# Reading replacements in a nanobody against a DUF2470 protein

The starting design is a 118-residue nanobody modelled against a DUF2470 domain-containing protein from Actinomycetota. All structures and outcomes here come from computation, and no affinity has been measured.

Target sequence: MSNPFAPEVIEAITHHMNTDHIADTLVICQGAGGRPDAEDARMTGFDATGADFAVTAAGVESAVRIAWARPLSERAEVRPEIVRLYKSSVGE

Starting nanobody, numbered sequentially: QVQLVESGGGLVQPGGSLRLSCVASGFTGRISVVNWFRQAPGKEREFVAGVFVGLGALYYADSVKGRFTVSRDDAKNTVYLQMNSLKPEDTGVYYCKRYDPRGSILLWGQGTQVTVSS

Predicted complex (target, then binder):
Amino acid sequence: MSNPFAPEVIEAITHHMNTDHIADTLVICQGAGGRPDAEDARMTGFDATGADFAVTAAGVESAVRIAWARPLSERAEVRPEIVRLYKSSVGE
Amino acid sequence: QVQLVESGGGLVQPGGSLRLSCVASGFTGRISVVNWFRQAPGKEREFVAGVFVGLGALYYADSVKGRFTVSRDDAKNTVYLQMNSLKPEDTGVYYCKRYDPRGSILLWGQGTQVTVSS
């Protein structure tokens, strides 16, 4: 199944989250991602239906997938969805 | 100038109790996400308990459920970990970790030693 996002768009957003929003990424994984036990997290990519993360708990890395509220096709839709996941994780 | 300080650790016999405190200074925001982790010598640091205010939830590692309780005092900007029925396996350095949304940062305290030994 094709991803509507170009590889360079995925890489740019993923890199931004992993350099400038490391703490936010962890909180998203702990909350919306259902991994309150995570010590660390990073974004690994996304597609039309959701975002992928790697979380570490007690030295063990595992994958976490969080669905978007609706399918996305444009770069401009991604940031609002990440913000929505963040707000749901910290209680707005 | 933001700091987290854990306190309340010590030496206790099996079956005993301790209450840990995690006090934040220099924070102006409300408590939102605070986690307790612990690390025994030679082991990976592991999650113990956490408060997630936005989710309306407290979470506990399976190994401490029913024995440990997390609570908070928003007026004192403090999170507590009440540890009851302590076991030798609970020995380790206990750290608090707090999310600060104003810089998108996670802060760790320096840790407080808990030793459960007869």
């Amino acid at each position: 199944m094709s991803n509507p996002f170009a590889p360079e768009v995925i890489e740019a957003i993923t890199h931004h989250m992993n350099t400038d929003h490391i703490a936010d990424t962890l909180v998203i994984c702990q909350g919306a991602g259902g991994r309150p036990d995570a010590e660390d997290a990073r974004m690994t990519g996304f597609d039309a239906t959701g975002a992928d993360f790697a979380v570490t708990a007690a030295g063990v890395e595992s994958a976490v997938r969080i669905a978007w509220a609706r399918p996305l096709s444009e770069r401009a839709e991604v940031r609002p969805e990440i913000v929505r996941l963040y707000k749901s994780s910290v209680g707005e | 100038q933001v700091q987290l300080v854990e306190s309340g650790g010590g030496l206790v016999q099996p079956g005993g109790s301790l209450r840990l405190s995690c006090v934040a200074s220099g924070f102006t925001g409300r408590i939102s996400v605070v986690n307790w982790f612990r690390q025994a010598p030679g082991k990976e640091r592991e999650f113990v308990a956490g408060v997630f205010v936005g989710l309306g939830a407290l979470y506990y590692a399976d190994s401490v459920k029913g024995r440990f309780t997390v609570s908070r005092d928003d007026a004192k900007n403090t999170v507590y970990l009440q540890m009851n029925s302590l076991k030798p396996e609970d020995t380790g350095v206990y750290y608090c970790k707090r999310y600060d949304p104003r810089g998108s940062i996670l802060l760790w305290g320096q840790g407080t030693q808990v030793t459960v030994s007869s």

The nanobody's CDR3 lies against helical target residues, including A23, D24, V27 and Y86. CDR1 and CDR2 reach the target's Q30, P36 and S89, while the framework gathers around its strand residue E39 and nearby loops. Each step alters the template, meaning the best design so far, and is judged against it. Replaced residues always belong to the binder.

## Step 1: G56N and G103R

Neither G56 in CDR2 nor G103 in CDR3 keeps steady contact with the target. What happens when both gain side chains?

Prediction: The pair is computed to be favorable and becomes the template. Neither new residue settles against the target, although binder Y99 now rests on target D24 and binder F52 leaves target P36. These shifts do not clearly explain the gain.

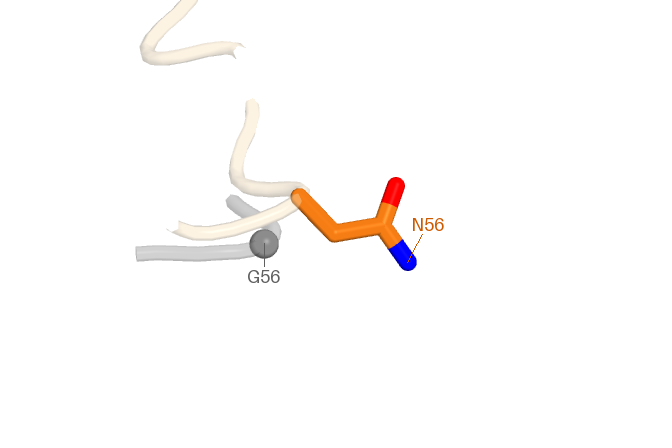
Position 56 in G56N has no target residue near enough to draw; close-ups show old side chains gray, new ones orange and target residues blue. Dashes in these pictures mark polar contacts in a single prediction; a bond that most other predictions lack is treated as absent in the text.

## Step 2: N35L and L55Q

N35 in CDR1 hydrogen-bonds to target Q30, and L55 in CDR2 leans on target S89. How does exchanging their polar and nonpolar characters fare?

Prediction: This is computed to be strongly unfavorable. L35 only grazes Q30 and P36, Q55 moves to target G31, and neighboring contacts rearrange. The lost hydrogen bond may matter, but either replacement could be responsible.

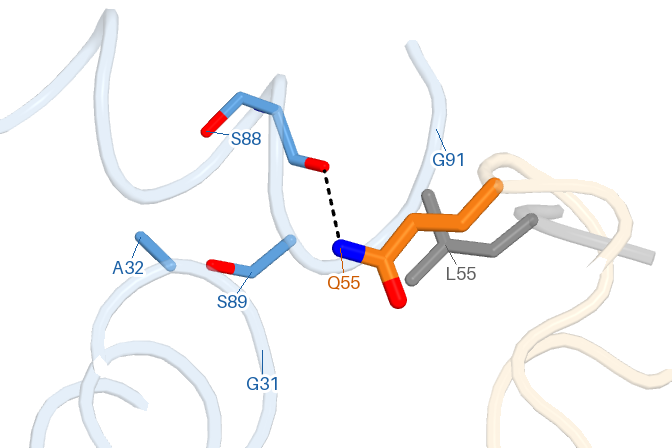
L55Q is shown with target G31, S88, S89 and G91.

## Step 3: K97R and L106F

In CDR3, K97 hydrogen-bonds to the backbone of target E39, while L106 sits against target A23 and L26. What do larger side chains of similar chemistry do?

Prediction: Together they are computed to be favorable, and both carry forward. R97 bonds to the backbones of A38 and E39, and F106 extends to V27, while binder Y99 loses its packing against D24. Arginine's branched donor group and the broader ring could each help.

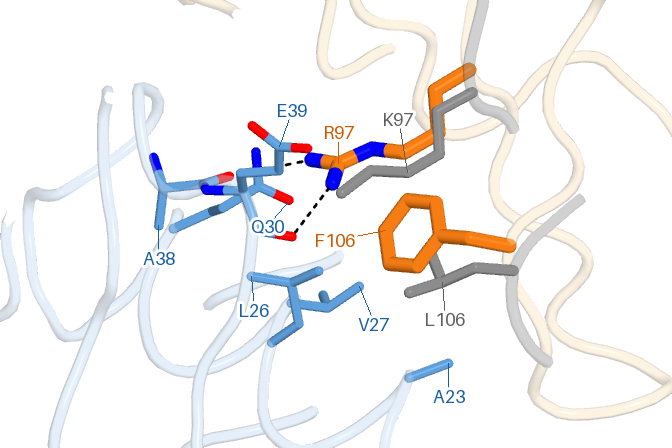
L106F and K97R appear with target A23, L26, V27, A38 and E39.

## Step 4: I105V

I105 in CDR3 only brushes target A23. Does trimming it matter?

Prediction: The change is computed to be neutral, so I105 stays. Valine brushes A23 too, suggesting that the extra methyl group contributes little.

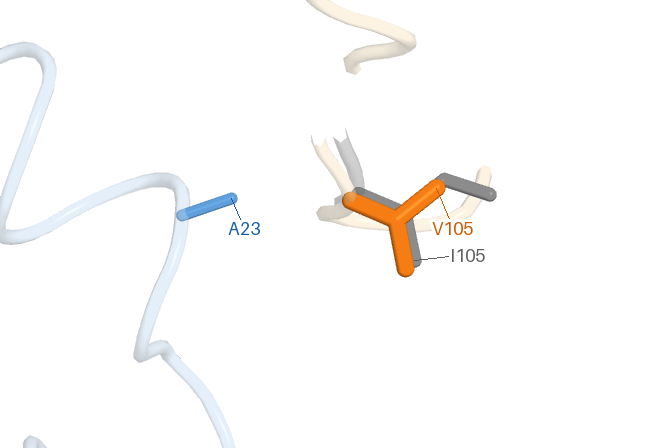
I105V is drawn beside target A23.

## Step 5: G54V

G54 in CDR2 lies at the fringe of target V90 and G91. What follows from adding a branched side chain?

Prediction: The result is computed to be unfavorable, even though V54 fits against G91. The contacts do not explain this; the loop may need a backbone shape that glycine adopts more easily.

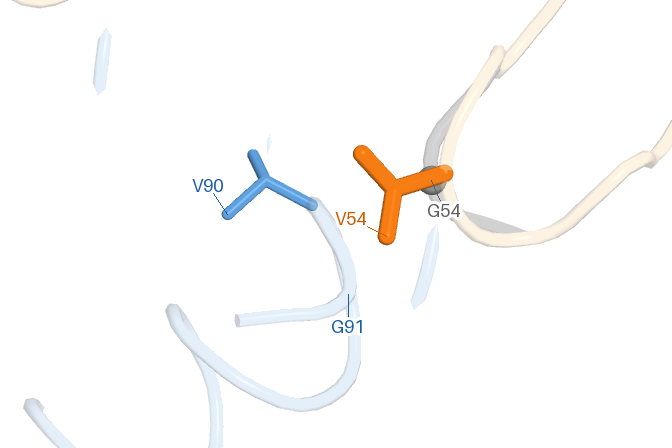
G54V is shown near target V90 and G91.

## Step 6: Y99K and I105R

Y99 in CDR3 nestles against target A23, V27 and Y86 and hydrogen-bonds to D24 and Y86. I105 skims A23. How do positive charges fare here, near an aspartate?

Prediction: The pair is computed to be strongly unfavorable, and the binder can no longer be placed reliably. Losing tyrosine's combined packing and hydrogen bonding is a plausible cause, though R105 may contribute.

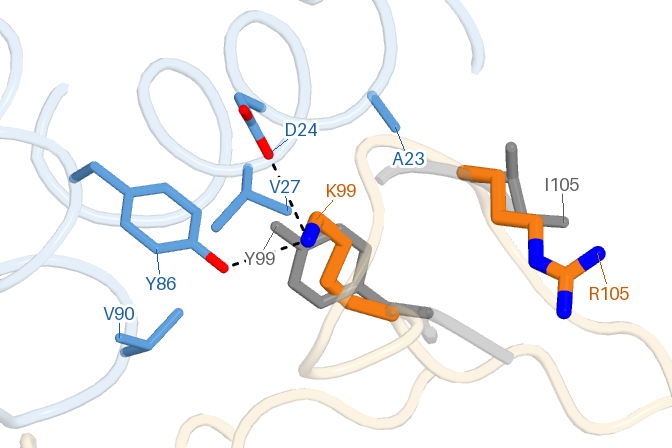
Y99K and I105R appear with target A23, D24, V27 and Y86.

## Step 7: S104Q

S104 in CDR3 hydrogen-bonds to target D24. What does a longer polar side chain do?

Prediction: Glutamine is computed to be unfavorable. It keeps the bond and presses against D24, while binder L55 loses a contact with target G91. Serine may make the same bond with less crowding or loss of flexibility.

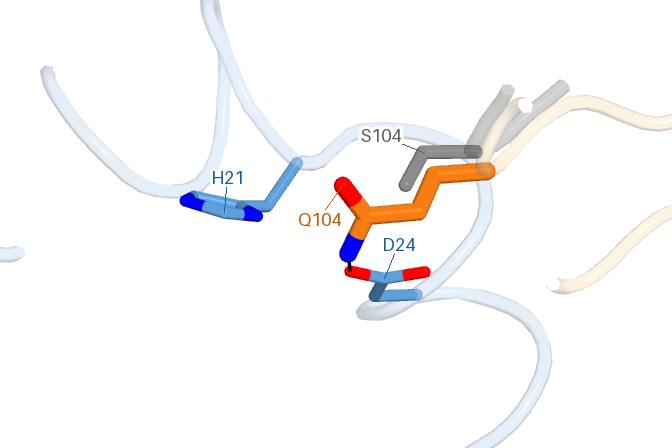
S104Q is drawn with target H21 and D24.

## Step 8: F52Y and Y59H

In CDR2, F52 rests on target Q30, and Y59 on target P36. How do different rings compare?

Prediction: They are computed to be about equivalent, and the template stands. Y52 keeps Q30 and reaches P36, bonding to its backbone; H59 still meets P36. Binder R97 gains packing against E39 as L55 loses G91, so small effects may cancel.

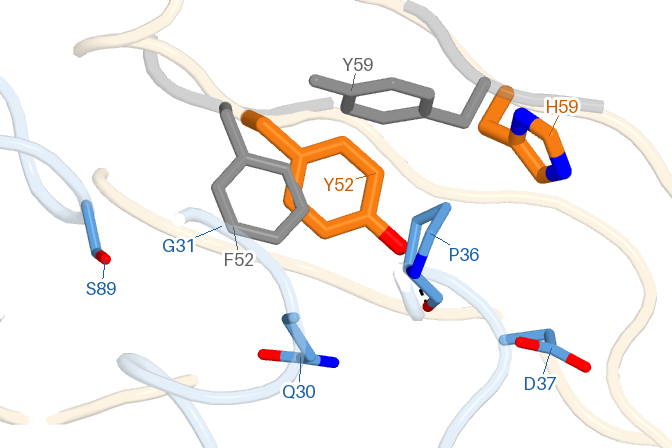
F52Y and Y59H are shown with target Q30, P36 and D37.

## Step 9: R97N

R97 donates hydrogen bonds to the backbones of target A38 and E39. What happens with a short, neutral donor?

Prediction: Asparagine is computed to be unfavorable. It makes no lasting contact, and binder N35, L55 and W108 lose their links to target Q30, G91 and E39, respectively. Arginine's reach, and perhaps its charge, appears to steady the surrounding interface.

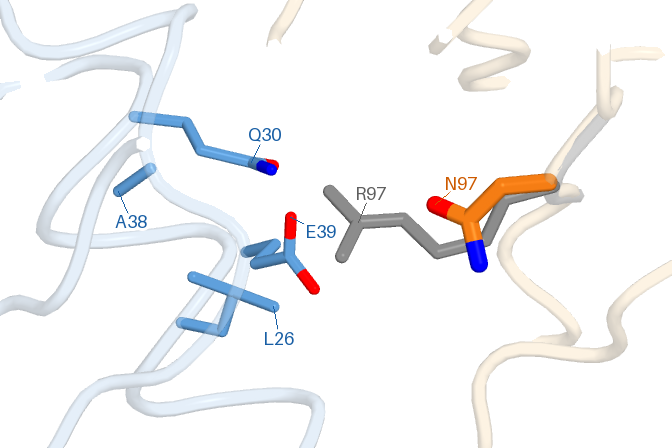
R97N appears with target Q30, A38 and E39.

## Step 10: F52N

F52 still lies against target Q30. What if a small amide takes the ring's place?

Prediction: This replacement is computed to be favorable and joins the template. N52 leaves Q30 and hydrogen-bonds to the backbone of target S89, while binder L55 loses G91. Tying CDR2 to this helix seems worth more than the ring's packing.

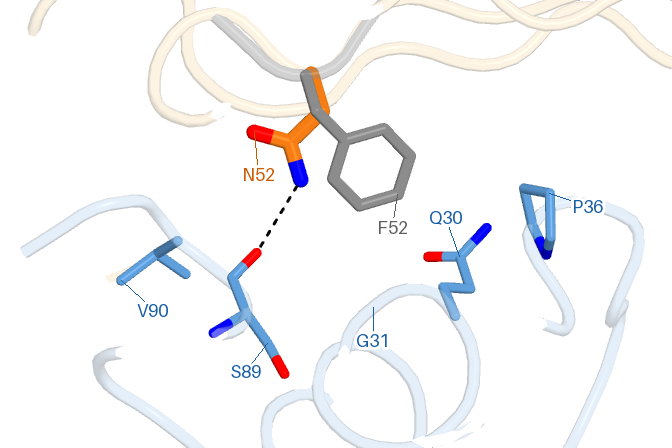
F52N is drawn with target Q30, P36, S89 and V90.

## Step 11: L55T and Y99H

L55 touches target S89, and Y99 spans target A23, D24, V27 and Y86. How do smaller residues with polar groups fare?

Prediction: The combination is computed to be strongly unfavorable, leaving no dependable binding arrangement. Histidine may be too short to reproduce tyrosine's bonds, but its effect cannot be separated from that of T55.

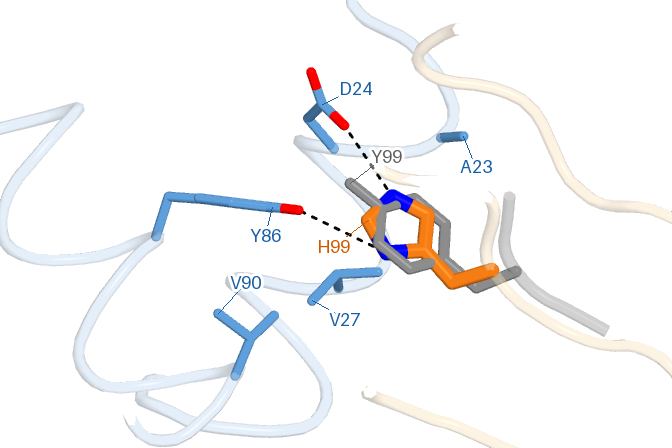
Y99H is shown among target A23, D24, V27 and Y86.

## Step 12: R102Y and F106L

In CDR3, R102 has no consistent partner, while F106 covers target A23, L26 and V27. What comes of adding a ring at one site and removing it at the other?

Prediction: The net effect is computed to be neutral, and neither is kept. Y102 also finds no partner, L106 gives up V27, and binder R45 gains packing against target E39. Unless the effects offset each other, leucine serves about as well as phenylalanine.

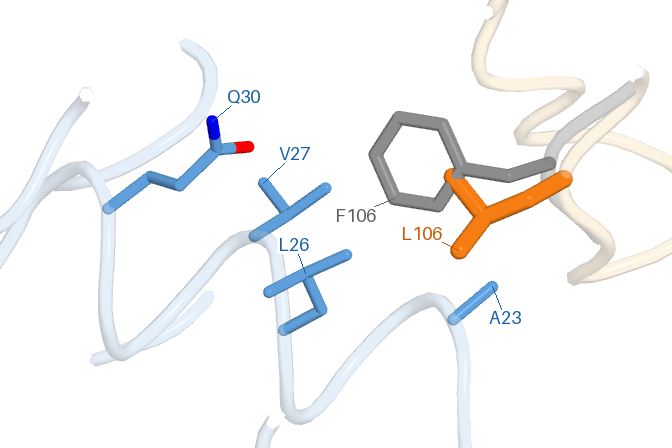
F106L appears with target A23, L26 and V27.

## Step 13: L55F

L55 sits against target S89. What does an aromatic side chain do here?

Prediction: Phenylalanine is computed to be unfavorable, despite spreading across S88, S89 and G91. Contacts alone do not account for this; these small target residues may offer a large ring little burial.

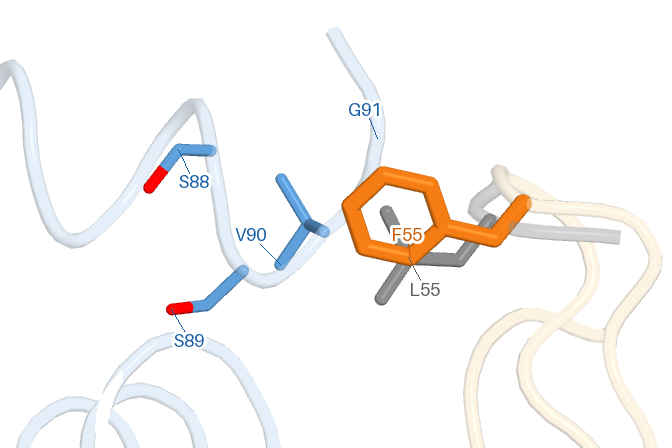
L55F is drawn with target S88, S89, V90 and G91.

## Step 14: N52G

N52 bonds to the backbone of target S89. What follows when its side chain is removed?

Prediction: The removal is computed to be strongly unfavorable. G52 has no stable contact, whereas phenylalanine, tyrosine and asparagine all engage the target. Losing that foothold, perhaps along with loop rigidity, probably explains the drop.

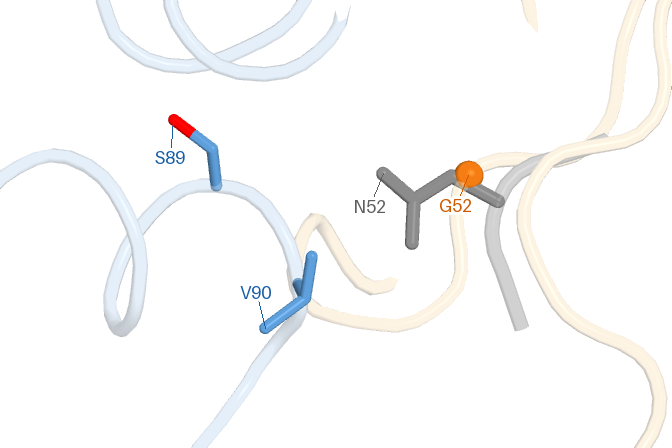
N52G is shown beside target S89 and V90.

## Step 15: G54I and Y99I

G54 borders target V90 and G91, while Y99 both packs and hydrogen-bonds between target D24 and Y86. How does isoleucine fare at both sites?

Prediction: The pair is computed to be strongly unfavorable, with the binder's placement uncertain. Isoleucine cannot supply tyrosine's hydroxyl bonds, and step 5 suggests that branching at position 54 also costs something.

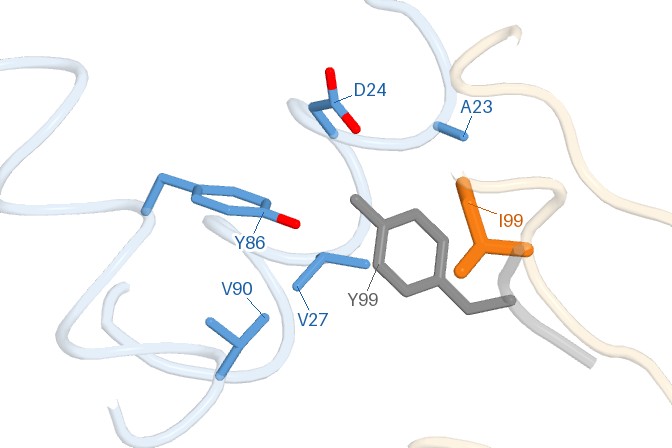
Y99I, overlaid on the template's pose, appears with target A23, D24, V27 and Y86.

## Step 16: N35Y and S104H

N35 hydrogen-bonds to target Q30, and S104 to target D24. What happens when both become polar rings?

Prediction: These replacements are computed to be unfavorable. Y35 trades its hydrogen bond for packing against Q30 and P36, H104 both bonds to and touches D24, and binder R97 loses its bond to A38. Bulk at either site may disturb the fit.

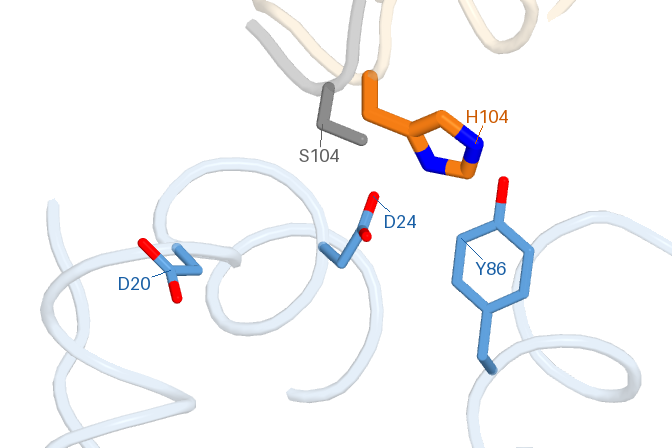
S104H is drawn with target D20, D24 and Y86.

## The resulting design

The best design is the template from step 10, carrying F52N, G56N, K97R, G103R and L106F. It is computed to be far more favorable than the start, with a confidently predicted interface.

Final sequence: QVQLVESGGGLVQPGGSLRLSCVASGFTGRISVVNWFRQAPGKEREFVAGVNVGLNALYYADSVKGRFTVSRDDAKNTVYLQMNSLKPEDTGVYYCRRYDPRRSIFLWGQGTQVTVSS

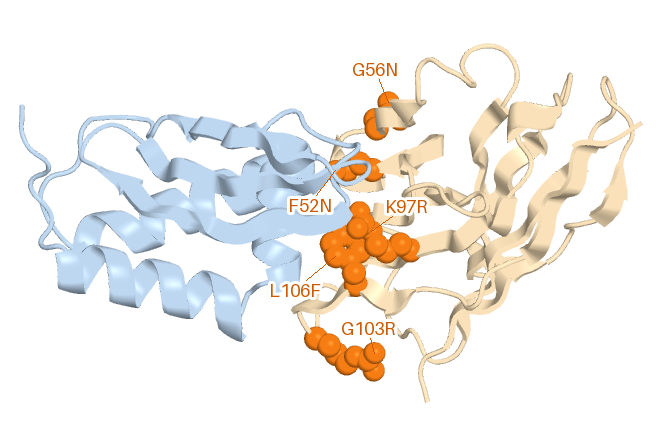
The final complex shows the target in pale blue, the binder in pale orange and the changed side chains as orange spheres.

## What this target wants

The predictions favor tyrosine at binder position 99, packing among the target's helices and bonding to D24 and Y86. Every variant lacking it loses a reliable pose, though each carries another replacement too. Beside it, they favor a hydrophobic residue at 106 over target A23 and L26, and a long donor such as arginine at 97 for the backbone of A38 and E39.

Compact polar binder residues suit the other hydrogen bonds: N52 for the S89 backbone, S104 for D24 and, less certainly, N35 for Q30. The framework, never varied, supplies a salt bridge from R45 to target E39, flanked by binder F37 and W108, while binder F47 covers target P36 and D37.

The predictions discourage stripping position 52, shortening 97, or adding bulk at 54, 55 and 104. On this surface, a well-placed hydrogen bond often appears to be worth more than extra contact.